# A nanobody against the Rhipicephalus NTF2-related export protein

Target, NTF2-related export protein from Rhipicephalus: MAGLRGPDARFHQQADQATKAGEDFARLFYDTLEKRRHLLGNFFLDTANLVWNGNPYCTKEAIGRFYESLPACQTDVICADAQPFRGEFVQGQTAIHVVVAGQIKFSGKRWVPYTESFVLTAQDNVWKIAVDTFRFQEPAPM

Starting nanobody, numbered sequentially along the chain: QVQLVESGGGLVQPGRSLRLSCAASGYTFGRISDAWYRQAPGKQRELVASIIIGGITEYADSVKGRFTISRDNGKNTVYLQMNSLKPEDTAVYYCNVNYLGYWGQGTQVTVSS

All structures and binding outcomes here were computed, and none was tested by experiment.

## CDR1 beside the target's Asp24

Trial 1 changed the binder's isoleucine 32 to leucine, and the predicted grip stayed about the same. Both isomers lay against the target's Ala21, Asp24, Phe25 and Trp127, suggesting that this largely hydrophobic patch accepted either shape. The starting nanobody remained the best design so far.

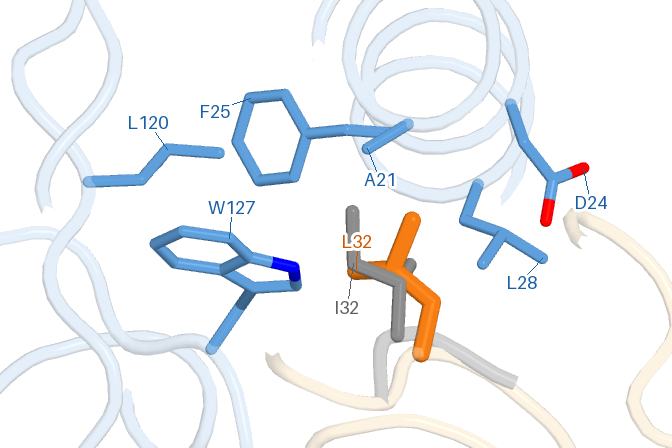
Isoleucine 32 to leucine near the target's Phe25 and Trp127, with the old side chain gray, the new one orange and target residues blue. Throughout, dashed lines are the polar contacts of just the one model drawn; only those that persist from model to model count as bonds in the text.

In trial 2, serine 33 to isoleucine likely made a looser binder. The serine had hydrogen-bonded to the target's Asp24, which isoleucine's side chain cannot do. The variant could not be placed reliably on the target and was dropped.

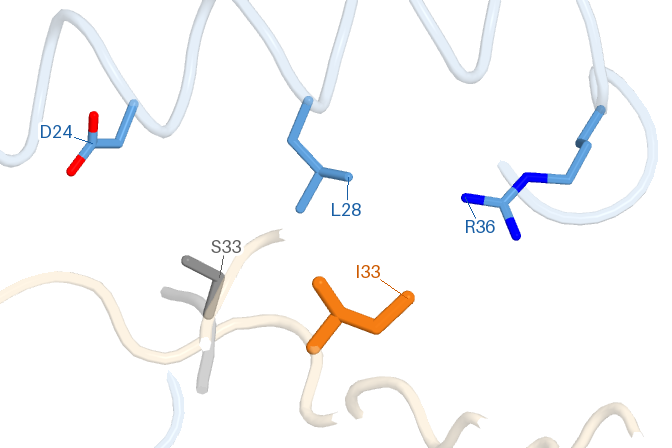
Serine 33 to isoleucine, with the target's Asp24, Leu28 and Arg36.

Trial 3, serine 33 to aspartate, was predicted to be strongly unfavorable for binding. Again no dependable complex emerged. Both replacements removed a hydrogen-bond donor, and aspartate may also have repelled the target's Asp24. Ser33 stayed.

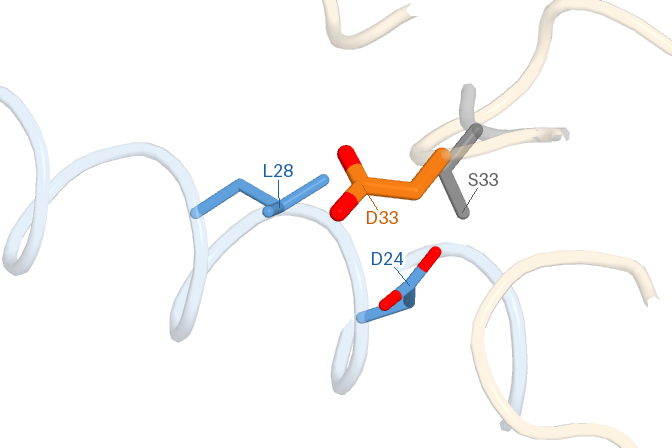
Serine 33 to aspartate, laid onto the earlier design's pose beside the target's Asp24 and Leu28.

## CDR3 along the helix bearing Lys20

In trial 4, glycine 101 to serine was modelled as an affinity-enhancing change. Glycine had made no lasting contact, whereas serine rested against the target's Lys20 and hydrogen-bonded to its Asp24. A small hydroxyl donor plausibly suited that carboxylate. The binder's Gly54 also gained a backbone hydrogen bond with the target's Trp127, and this became the best design so far.

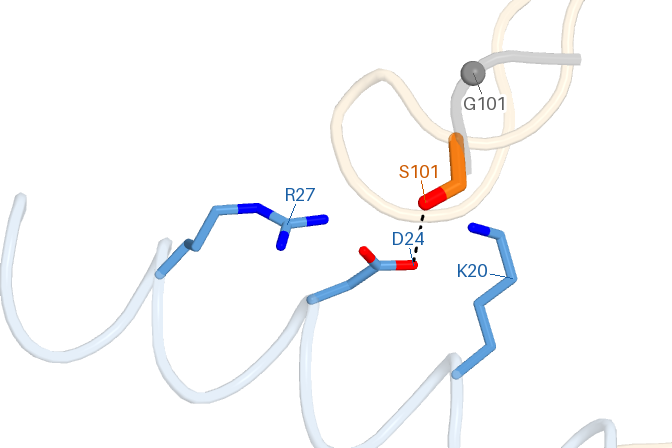
Glycine 101 to serine near the target's Lys20, Asp24 and Arg27, with the old binder laid onto the new pose.

Trial 5 combined tyrosine 27 to aspartate, asparagine 98 to tyrosine and tyrosine 102 to arginine, for a large predicted loss of affinity. The original residues had touched the target's Gln17, Asp24 and Lys20, respectively. Arginine beside Lys20 could have been repulsive, but the variant's placement was uncertain and no single edit could be blamed. All three were discarded.

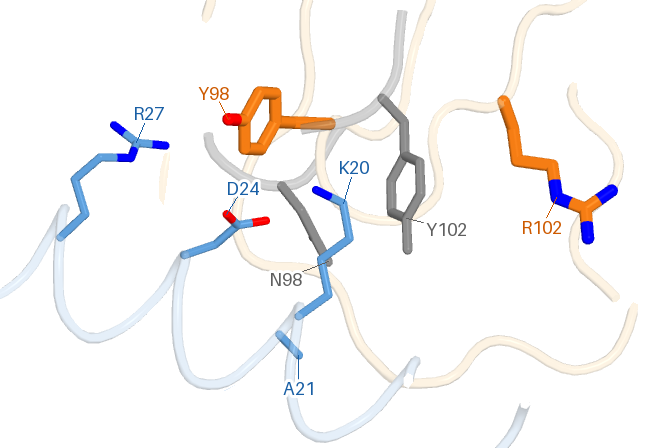
Asparagine 98 to tyrosine and tyrosine 102 to arginine, with the target's Lys20, Ala21, Asp24 and Arg27.

## CDR1 around the target's Trp127

Trial 6 changed glycine 30 to proline, isoleucine 32 to leucine and asparagine 98 to leucine, and predicted affinity increased. Glycine had only grazed the target's Trp127. Proline made a backbone hydrogen bond to it and nestled among the target's Thr94, Ala122, Asn125 and Val126, while neighboring binder Arg31 paired backbones with Asn125 and Trp127.

Leu32 traded the target's Ala21 for Asp24 and Leu28, and Leu98 lay against its Lys20 and Ala21. A stiffer loop and added nonpolar contact may both have helped. Leu32 alone had seemed neutral earlier, but the other edits were never isolated. All three were carried forward.

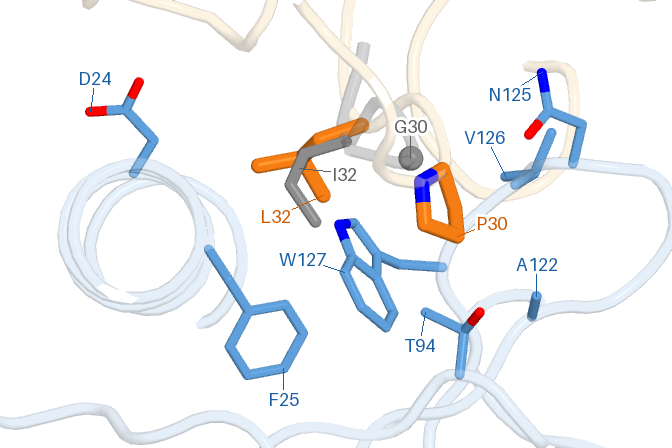
Glycine 30 to proline and isoleucine 32 to leucine, near the target's Phe25, Asn125, Val126 and Trp127.

With phenylalanine 29 to tyrosine in trial 7, the binder was predicted to grip far worse. The ring kept the target's Gln17 and Ala18 but exchanged Gln14 and Trp127 for Pro84 and Ile96. The binder's Pro30 lost contacts, and Arg31 lost its backbone bond with the target's Asn125. In this design, the added hydroxyl may have nudged the loop out of place. Phe29 was retained.

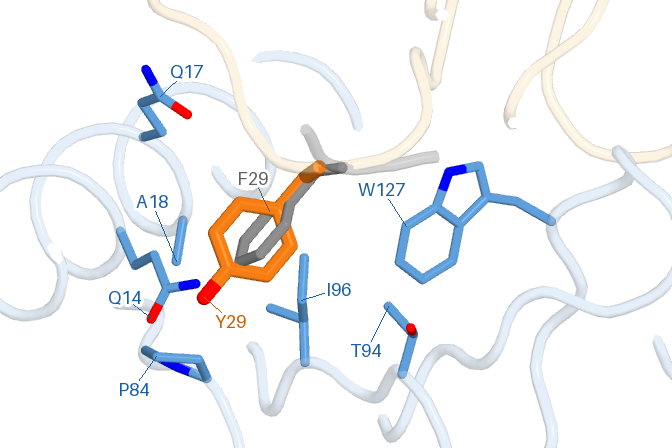
Phenylalanine 29 to tyrosine among the target's Gln17, Ala18, Pro84, Ile96 and Trp127.

## Charged and polar surroundings of the loops

In trial 8, glutamate 58 to glycine likely made a much looser binder. The CDR2 glutamate had formed a salt bridge with the target's Arg36, and glycine offered no steady contact in its place. The charge pair therefore appeared important, and Glu58 was kept.

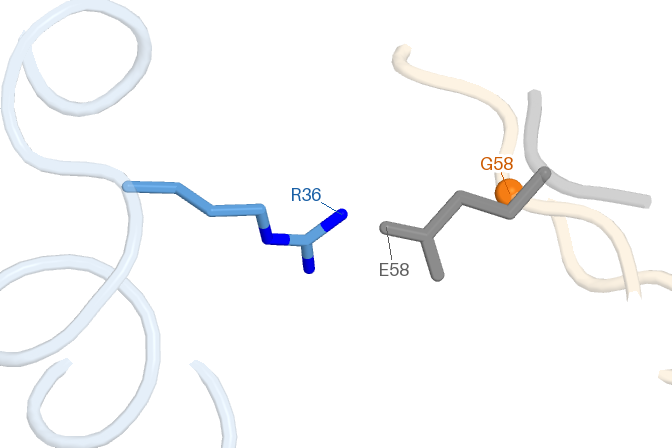
Glutamate 58 to glycine, with the target's Arg36.

Trial 9, leucine 100 to arginine in CDR3, was computed to be neutral for binding. Leucine had touched the target's Arg27 and bonded through its backbone to Asp24, while arginine only brushed them. New CDR2 contacts may have compensated. The edit was not adopted.

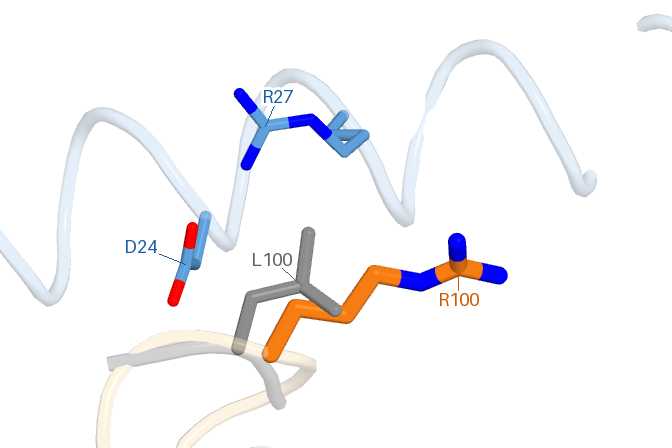
Leucine 100 to arginine beside the target's Asp24 and Arg27.

In trial 10, arginine 31 to phenylalanine, isoleucine 53 to valine and serine 101 to arginine together made an affinity-reducing change in the model. Phe31 preserved the backbone bonds with the target's Asn125 and Trp127. The shorter Val53 kept the target's Phe43 and gained Val126, but lost Leu28 and Trp127. Arg101 formed a salt bridge with the target's Glu23 while giving up both hydrogen bonds to Asp24. The losses may have outweighed the new charge pair, and the set was dropped.

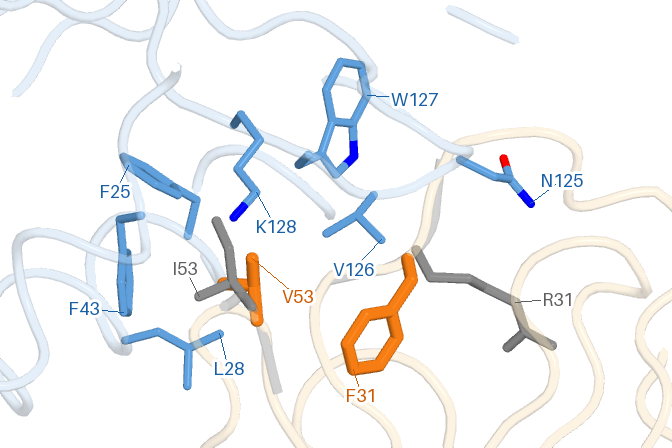
Arginine 31 to phenylalanine and isoleucine 53 to valine, near the target's Leu28, Phe43, Val126 and Trp127.

Trial 11 changed glycine 55 to aspartate in CDR2, with a predicted gain of affinity. Neither residue made steady contact with the target, so direct contacts did not explain the result. The effect may have been indirect: the binder's Ile53 and Ile56 reached the target's Asn42, and Tyr99 hydrogen-bonded to its Asp31, although Ile53 left Leu28 and Trp127. This became the best design so far.

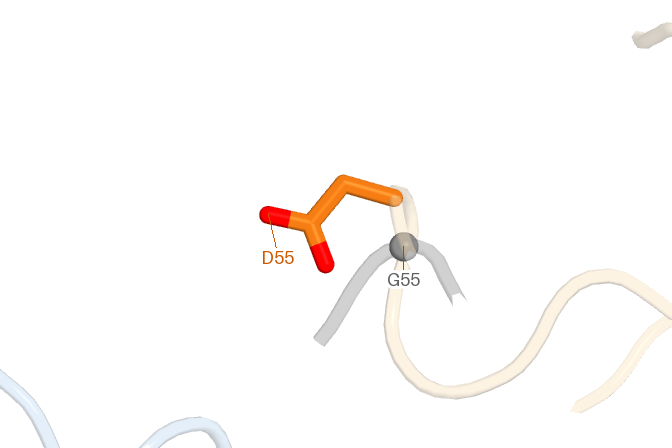
Glycine 55 to aspartate, with no target residue close enough to be drawn.

## The target's helix and strand surfaces

Trial 12 repeated phenylalanine 29 to tyrosine, now with Asp55 present, and predicted affinity held. The ring lost the target's Gln14 and Ile96 and gained Thr94, but this time it kept Trp127, and the neighboring backbone bonds survived. The hydroxyl's cost thus seemed to depend on how the loop settled. Phe29 stayed.

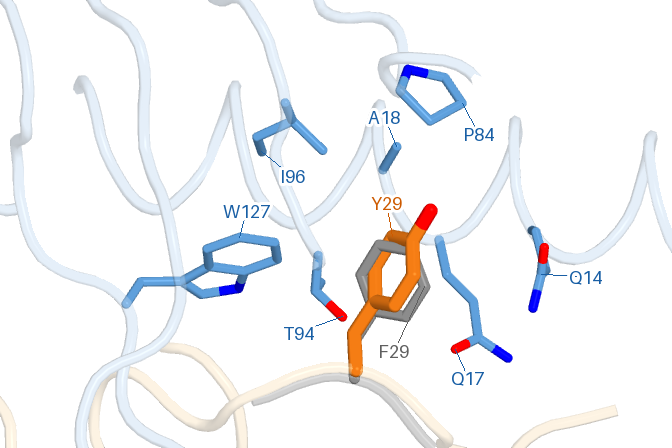
Phenylalanine 29 to tyrosine, with the target's Gln17, Ala18, Thr94 and Trp127.

With tyrosine 27 to isoleucine, glycine 54 to arginine and serine 101 to tyrosine in trial 13, the modelled grip was far worse. Tyr27 had rested on the target's Gln17, Gly54 had skimmed its Val126, and Ser101 had bonded twice to its Asp24. Added bulk at 54 or 101 may have interfered, but without a trustworthy complex the cause remained open. None was kept.

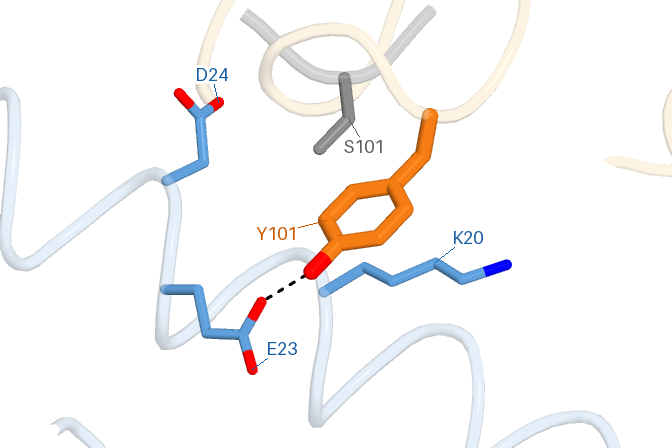
Serine 101 to tyrosine, with the target's Lys20, Glu23 and Asp24.

In trial 14, isoleucine 53 to alanine, glycine 54 to leucine and tyrosine 102 to proline likely made a much looser binder. Ala53 lost the target's Phe43 and only grazed Asn42, while Leu54 spread over its Gln123, Asp124, Val126 and Lys128. Pro102 gave up the target's Lys20, and the backbone bonds from binder Leu100 and Ser101 to Asp24 disappeared. Proline may have distorted CDR3, though the edits were not separated. The set was discarded.

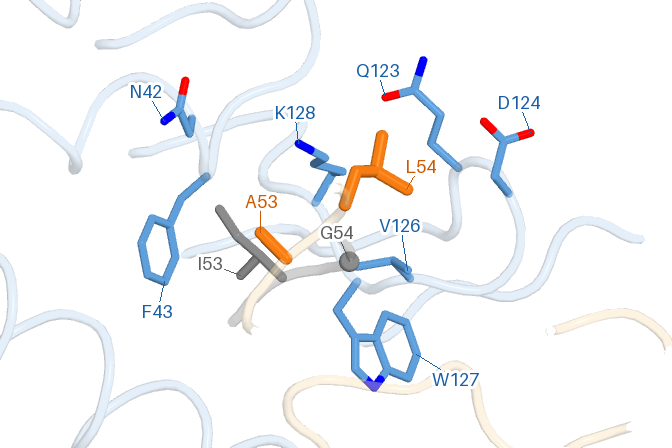
Isoleucine 53 to alanine and glycine 54 to leucine, near the target's Asn42, Phe43, Val126 and Lys128.

Trial 15, leucine 32 to aspartate, was predicted to be unfavorable for binding. Aspartate hydrogen-bonded to the backbone of the target's Trp127 but abandoned Asp24, Phe25 and Leu28, and the binder's Arg31 lost its own bond to Trp127. A carboxylate probably suited this oily patch less well than either isoleucine or leucine. Leu32 was retained.

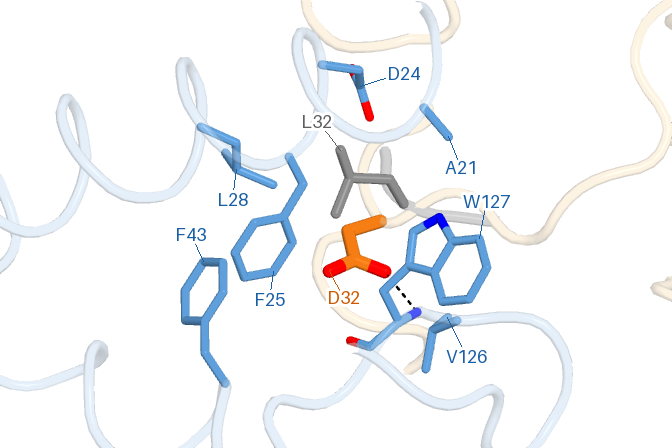
Leucine 32 to aspartate, with the target's Asp24, Phe25, Leu28 and Trp127.

## The whole interface

The best design overall came from trial 11 and carried Pro30, Leu32, Asp55, Leu98 and Ser101. It was predicted to bind far better than the starting nanobody, with a confidently modelled interface.

Final sequence: QVQLVESGGGLVQPGRSLRLSCAASGYTFPRLSDAWYRQAPGKQRELVASIIIGDITEYADSVKGRFTISRDNGKNTVYLQMNSLKPEDTAVYYCNVLYLSYWGQGTQVTVSS

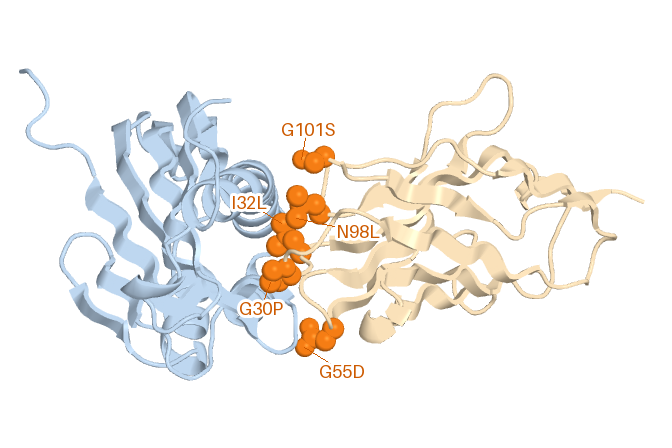
The final complex, with the target pale blue, the binder pale orange and side chains that differ from the start as orange spheres.

The predictions favored a CDR1 that wrapped the target's Trp127 with phenylalanine at 29, proline at 30 and leucine or isoleucine at 32, while the backbone at 31 paired with Asn125 and Trp127. Small hydroxyl donors at binder positions 33 and 101 suited the target's Asp24, and glutamate at 58 suited its Arg36. Pro30, Leu98 against the target's Lys20 and Ala21, and Ile53 against its Phe43 were supported only by combined edits, while Asp55 seemed to help indirectly.

The predictions argued against a negative charge at binder position 32, isoleucine or aspartate at 33, and removal of the acid at 58. Tyrosine at 29 was neutral at best. Less certainly, they discouraged shrinking Ile53, enlarging Gly54 or Ser101, and replacing Tyr27 or Tyr102.